# Substitutions in a minibinder against a DUF503 protein

The target is a DUF503 domain-containing protein from Bacillota.

Target sequence: MFIYLLEVELLLEDCYSLKDKRRIIRSILDYARNQLKISSCEISNHDTYNLTRLGFVTISNQRNLAKDMLEQWLERIISYYPVQLQHYIIEER

Starting binder: GLIERFQKIVEEKKGKTSHGEEITEISRAIRKAPLEELKALLIEIGAYAKKALAEEKDPDAKLNIRHIYKQVAKKTRKVIKEKEAQ

A model of the two together, with the target as the first chain:
Amino acid sequence: MFIYLLEVELLLEDCYSLKDKRRIIRSILDYARNQLKISSCEISNHDTYNLTRLGFVTISNQRNLAKDMLEQWLERIISYYPVQLQHYIIEER
Amino acid sequence: GLIERFQKIVEEKKGKTSHGEEITEISRAIRKAPLEELKALLIEIGAYAKKALAEEKDPDAKLNIRHIYKQVAKKTRKVIKEKEAQ
């Protein structure tokens, strides 16, 4: 059994309010839950409207599948959403 | 130039999971560059990233090269679109 964690710190591009921030974050978290069936949450809620830290967890009987899913998800986040990746962590737990 | 800055970011940061400052710095320069330079840049960063991925053996460094390329390319395309709309 293999458990993988992805943590990302994202700068939200063209985000000028907490309302815009919440909309973008909710879209990312909802996609992960609904389309990818992975557990997700906002880890820290910075006081600024353009920075966030998100966490994602998945489980598989095959190590490569768990890691590859999170790597592909990270690439989708930076490609499809108006965000810039500041840093990330991918770890087996 | 911009391509040399991109190459430097790739080589210095492909072993790191943190490169936000470097992406922000090159993005500022991209916003100021002439449209024709940006069109050339988009081709040049694609070619460099392809070469770097082919030569790199470390899967984690390959992942970082893709992230750096995707973000710089995304910014470049956005600025090209904005300048063409003016």

All structures and outcomes described here are computational predictions, and none comes from an experiment.

## The binder's second and fourth helices and its contact loop

Round 1 puts lysine in place of Gly20 and tyrosine in place of Lys74 in the binder. Gly20, in the second helix, hydrogen-bonds through its backbone to target Gln84 and Gln86. Lys74, in the fourth, bonds to the backbone of target Ile78, Tyr81 and Val83. The variant is predicted to bind far less avidly than the starting design, which remains the incumbent. No reliable bound arrangement emerges. Either larger side chain might disrupt close hydrogen bonding, but their effects cannot be separated.

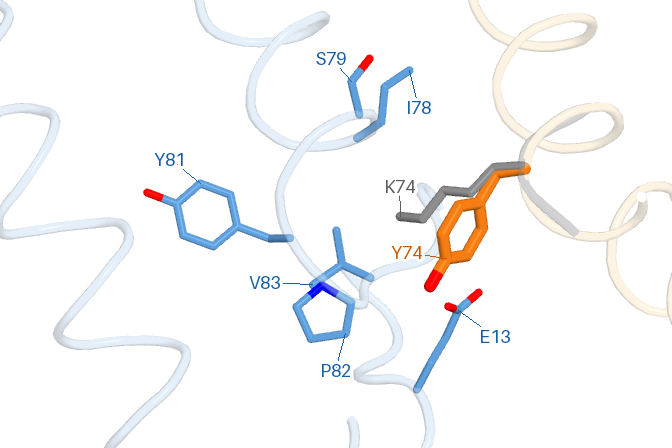
Tyrosine (orange) in place of binder Lys74 (gray), overlaid on the earlier pose, with target Ile78, Tyr81 and Val83 (blue). Only one of the repeated predictions is pictured each time, with dashes for its possible hydrogen bonds; a bond that most other predictions lack is treated as absent in the text.

Round 2 tests phenylalanine in place of Leu63, a fourth-helix residue resting against target Glu71, Glu75 and Tyr88. This leaves the binder's predicted hold about as it was, and the incumbent stays. The ring also reaches target Leu74, while binder His67 loses that contact, so the changes may offset one another.

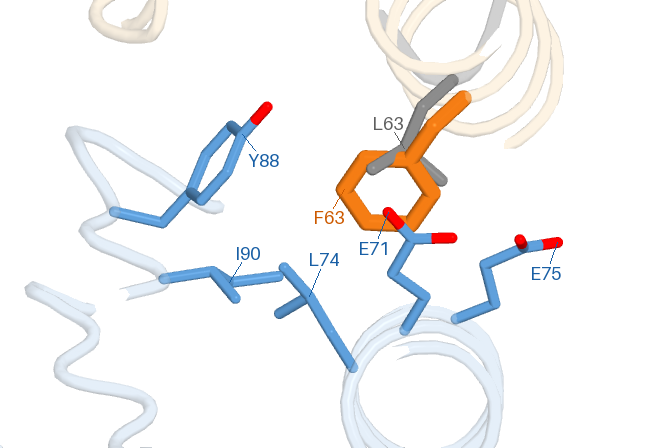
Phenylalanine in place of binder Leu63, with target Glu71, Leu74, Glu75 and Tyr88.

Round 3 introduces threonine in place of Ser18 and alanine in place of Lys78. Ser18, in the binder's loop, touches target His87 and bonds to the backbone of target Gln86, while Lys78, in the fourth helix, forms a salt bridge with target Asp14. Judged against the incumbent, the modelled hold is looser, and neither substitution is kept. Thr18 bonds to target His87 instead, and Ala78 makes no lasting contact. Either lost interaction could contribute.

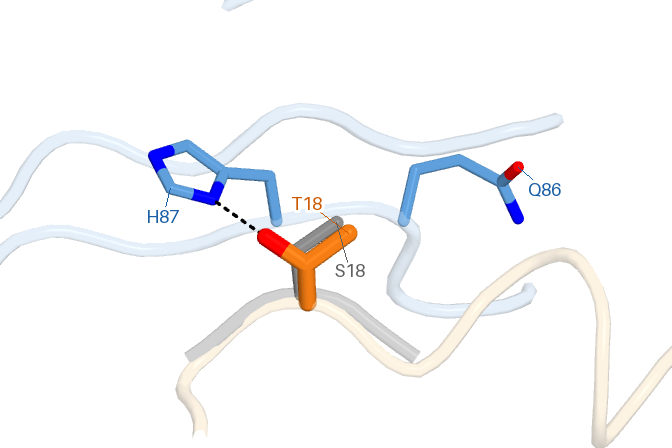
Threonine in place of binder Ser18, with target Gln86 and His87.

Round 4 puts arginine in place of both Ile23, which lies against target Gln84 from the second helix, and Lys70, which grazes target Glu75, Ile78 and Ser79 from the fourth. This binder is expected to bind far less avidly than the incumbent and is dropped. Its position on the target is uncertain. A long, charged side chain may fit poorly at binder position 23, though the pair does not isolate that effect.

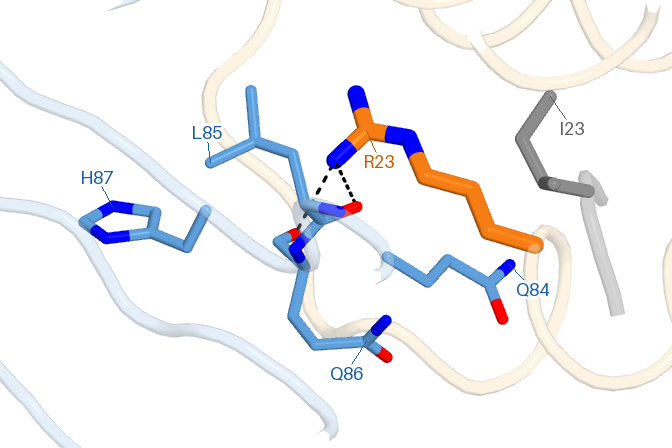
Arginine in place of binder Ile23, with target Gln84, Leu85, Gln86 and His87.

Round 5 combines arginine in place of Gly20, the backbone partner of target Gln84 and Gln86, with leucine in place of Asn64, which hydrogen-bonds to target Tyr88 from the fourth helix. The pair leaves the computed hold far looser, so the incumbent stands. The variant has no dependable docking. Arginine may crowd the target's strand, and leucine's side chain cannot hydrogen-bond, so both are plausible causes.

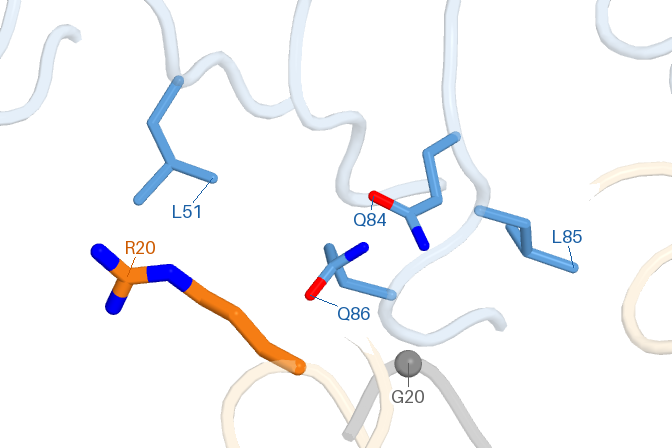
Arginine in place of binder Gly20, with target Leu51, Gln84, Leu85 and Gln86.

Round 6 tests leucine in place of Ile23, beside target Gln84, and glutamate in place of Leu63, beside target Glu71, Glu75 and Tyr88. Against the incumbent, the predicted hold is far looser, and the variant is discarded. It cannot be placed with confidence. Glu63 would probably be repelled by the target's glutamates, although the altered shape at binder position 23 may also matter.

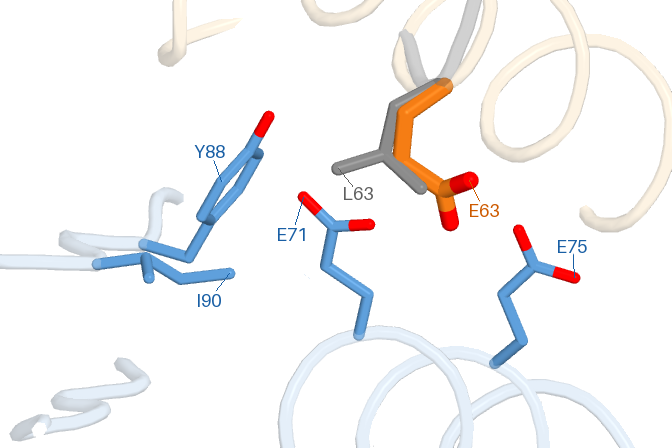
Glutamate in place of binder Leu63, overlaid on the earlier pose, with target Glu71, Glu75 and Tyr88.

## The face of the target's helix

Round 7 puts leucine in place of Lys70, which only brushes target Glu75, Ile78 and Ser79. The variant is predicted to bind more avidly and becomes the incumbent. Leu70 settles against target Glu75, and binder Gln71 gains contact with target Ile78, although a backbone bond between binder His19 and target Gln86 is lost. A compact nonpolar side chain apparently covers this surface better than a flexible lysine, even beside a glutamate.

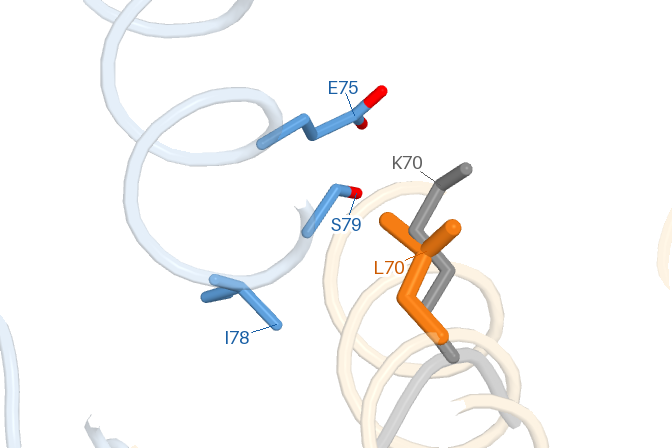
Leucine in place of binder Lys70, with target Glu75, Ile78 and Ser79.

Round 8 returns to phenylalanine in place of Leu63, which now touches target Glu71 and Tyr88. The substitution leaves the modelled hold essentially unchanged and is not retained. The ring adds target Leu74 and Glu75, but binder His67 again loses Leu74, suggesting that the two binder residues compete for one surface.

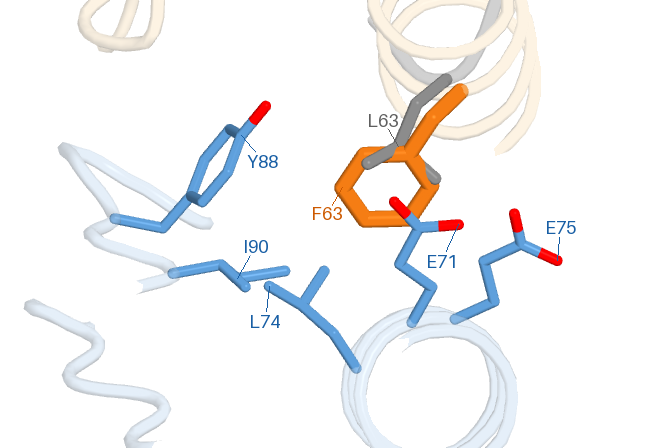
Phenylalanine in place of binder Leu63, with target Glu71, Leu74, Glu75 and Tyr88.

Round 9 introduces aspartate in place of Gly15, a loop residue with no stable target contact, and leucine in place of His67, which meets target Leu74, Ile78 and Tyr88 from the fourth helix. Judged against the incumbent, the predicted hold is far firmer, and both substitutions are carried forward. Leu67 keeps those partners and adds target Glu75, while Asp15 still has no steady partner. Binder His19 and Gly20 gain backbone bonds to target Gln86, and binder Asn64 rests against target Tyr88. Leucine plausibly suits this largely hydrophobic patch better than polar histidine, but an indirect contribution from Asp15 cannot be excluded.

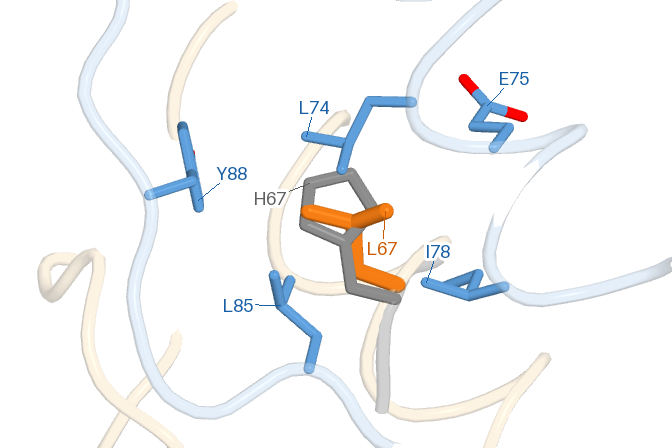
Leucine in place of binder His67, with target Leu74, Glu75, Ile78 and Tyr88.

## The target's strand and neighbouring loops

Round 10 tests lysine in place of Gln71 and glutamate in place of Lys78. Gln71, in the fourth helix, touches target Ile78 and Leu85 and bonds to the latter's backbone, while Lys78 pairs with target Asp14. The variant is expected to bind far less avidly than the incumbent and is set aside. Lys71 scarcely reaches the target, Glu78 has no stable partner, and binder His19 and Gly20 lose their backbone bonds to target Gln86. Losing glutamine's hydrogen bond may unsettle the interface, though this round alone cannot apportion the effect.

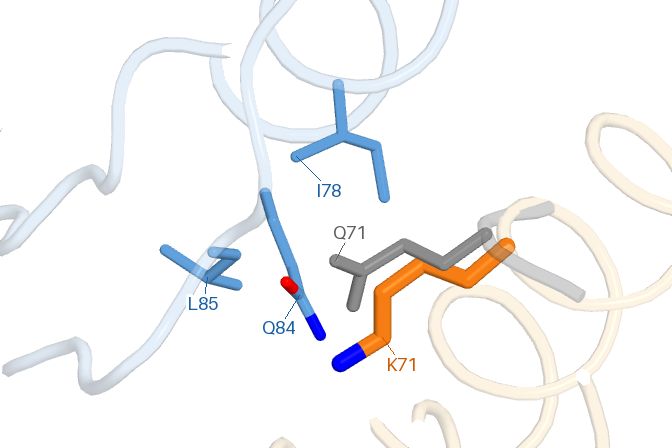
Lysine in place of binder Gln71, with target Ile78, Gln84 and Leu85.

Round 11 puts isoleucine in place of Gln71 and valine in place of Lys74. The glutamine bonds to the target's backbone at Leu85, and the lysine at Ile78, Tyr81 and Val83. The pair leaves the computed hold far looser, and the incumbent remains. Ile71 touches only target Ile78, and Val74 just skims target Ser79. Nonpolar side chains probably cannot make up for the lost hydrogen bonds.

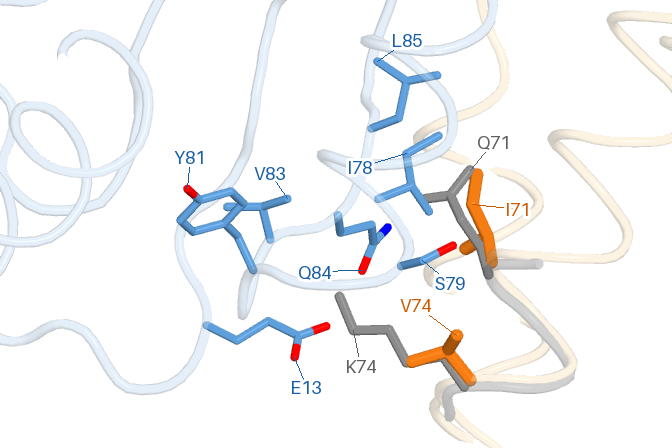
Isoleucine in place of binder Gln71 and valine in place of binder Lys74, with target Ile78, Ser79, Tyr81, Val83 and Leu85.

Round 12 tests valine in place of Thr17, a loop residue that hydrogen-bonds to target His87 and Tyr88 and lies against the latter. Relative to the incumbent, the predicted hold is neither firmer nor looser, so threonine stays. Val17 touches both residues and preserves the backbone pairing with target Tyr88, suggesting that the hydroxyl is dispensable.

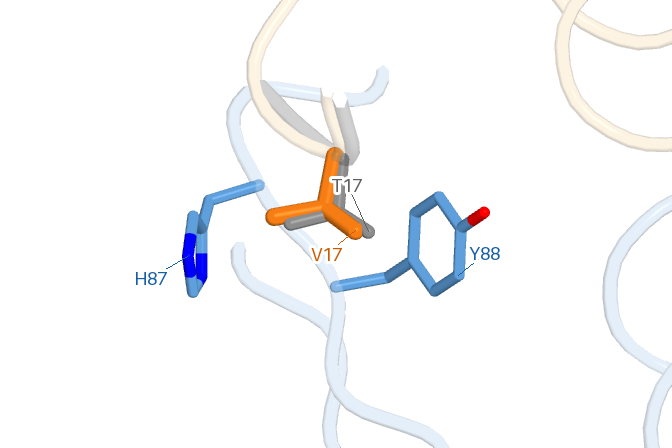
Valine in place of binder Thr17, with target His87 and Tyr88.

Round 13 tries asparagine in place of Thr17, again opposite target His87 and Tyr88. This binder is predicted to bind about as avidly as the incumbent and is not adopted. Asn17 contacts both and keeps the backbone pairing with target Tyr88. That may suffice, even though binder His19 and Gly20 lose their bonds to target Gln86.

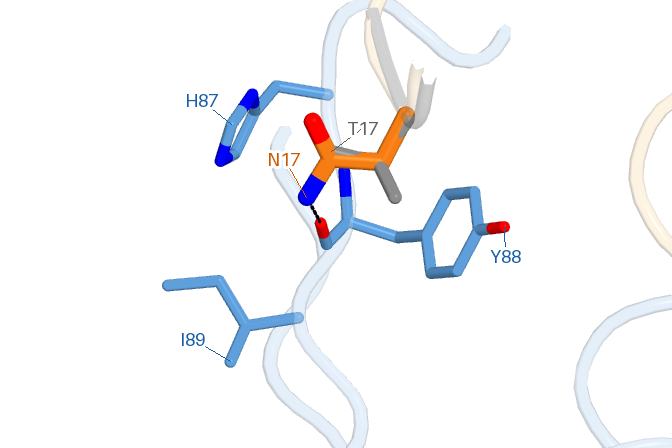
Asparagine in place of binder Thr17, with target His87, Tyr88 and Ile89.

Round 14 isolates glutamate in place of Lys78, the salt-bridge partner of target Asp14. The charge reversal leaves the modelled hold much as it was, and the incumbent stays. Glu78 gives up the bridge and sits near the like charge of target Glu13. The bridge therefore seems to matter little, which points to Lys71 as the main liability in round 10 and, more tentatively, to Thr18 in round 3.

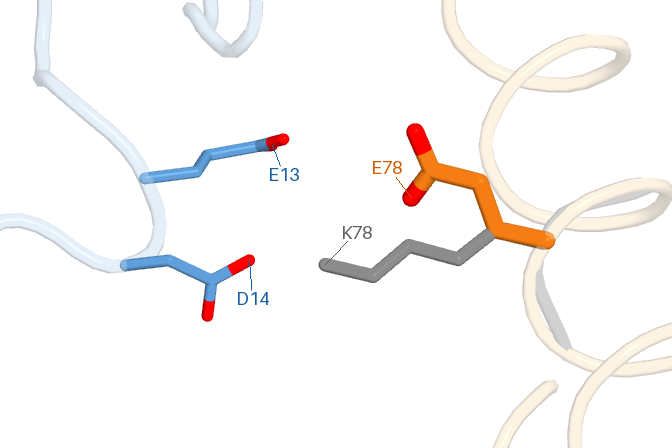
Glutamate in place of binder Lys78, with target Glu13 and Asp14.

Round 15 combines phenylalanine in place of Thr17, which bonds to target His87 and Tyr88, with threonine in place of Gln71, which meets target Ile78 and Leu85. Judged against the incumbent, the expected hold is far looser, and both are dropped. Phe17 still pairs with target Tyr88, but Thr71 loses target Leu85 and hardly reaches Ile78. Backbone pairing with target Gln86 also lapses. Threonine is probably too short to stand in for glutamine, although the bulky ring may share responsibility.

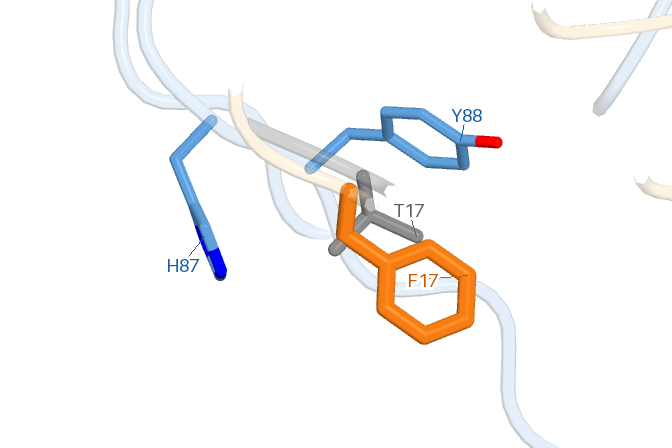
Phenylalanine in place of binder Thr17, with target His87 and Tyr88.

Round 16 puts lysine in place of Ile23, which rests against target Gln84. The variant is predicted to bind far less avidly than the incumbent and is not kept. Lys23 makes no lasting contact, binder Gly20 and Thr24 lose their bonds to target Gln84, and binder Ser18 loses its bond to target Gln86. Isoleucine's packing appears to support the surrounding hydrogen bonds.

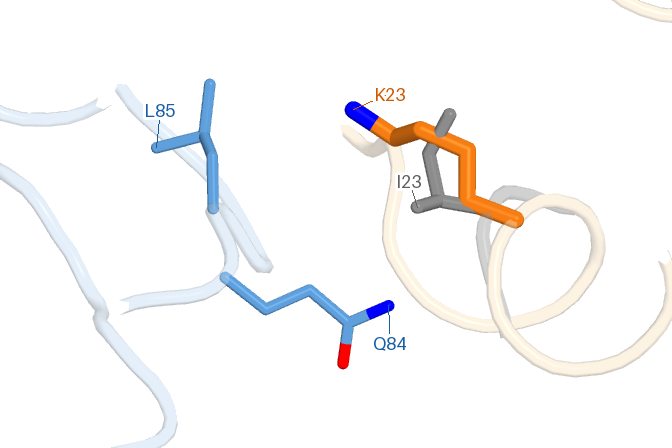
Lysine in place of binder Ile23, with target Gln84 and Leu85.

## The interface as a whole

The best design carries aspartate in place of Gly15 and leucine in place of both His67 and Lys70. It is predicted to bind far more avidly than the starting binder, and its interface is modelled with confidence.

Final binder: GLIERFQKIVEEKKDKTSHGEEITEISRAIRKAPLEELKALLIEIGAYAKKALAEEKDPDAKLNIRLIYLQVAKKTRKVIKEKEAQ

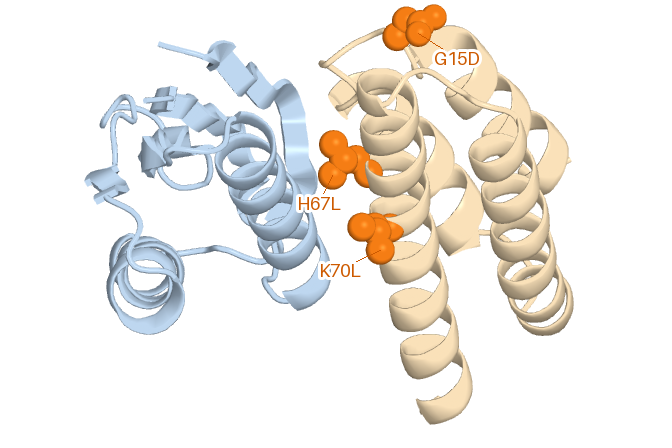
The final complex, with the target in pale blue, the binder in pale orange and the side chains that differ from the start as orange spheres.

The predictions favor a binder that lays nonpolar side chains over target Leu74, Glu75, Ile78 and Tyr88. Leucine is favored at binder position 70 and probably at 67, where it is tested only alongside Asp15. Either leucine or phenylalanine serves at 63. Next to this patch, the predictions favor long polar side chains that reach the target's backbone, namely binder Gln71 and Lys74. Along the target's strand, they favor keeping binder Ile23 and, on the evidence of paired substitutions, Ser18, Gly20 and Asn64. Binder position 17 accepts threonine, valine or asparagine, and position 78 tolerates either charge.

The clearest substitutions to avoid are lysine at binder position 23 and, by inference, at 71. Paired substitutions also argue, less conclusively, against arginine at 23, long basic residues at 20, an acid at 63, short or nonpolar residues at 71, and tyrosine or valine at 74.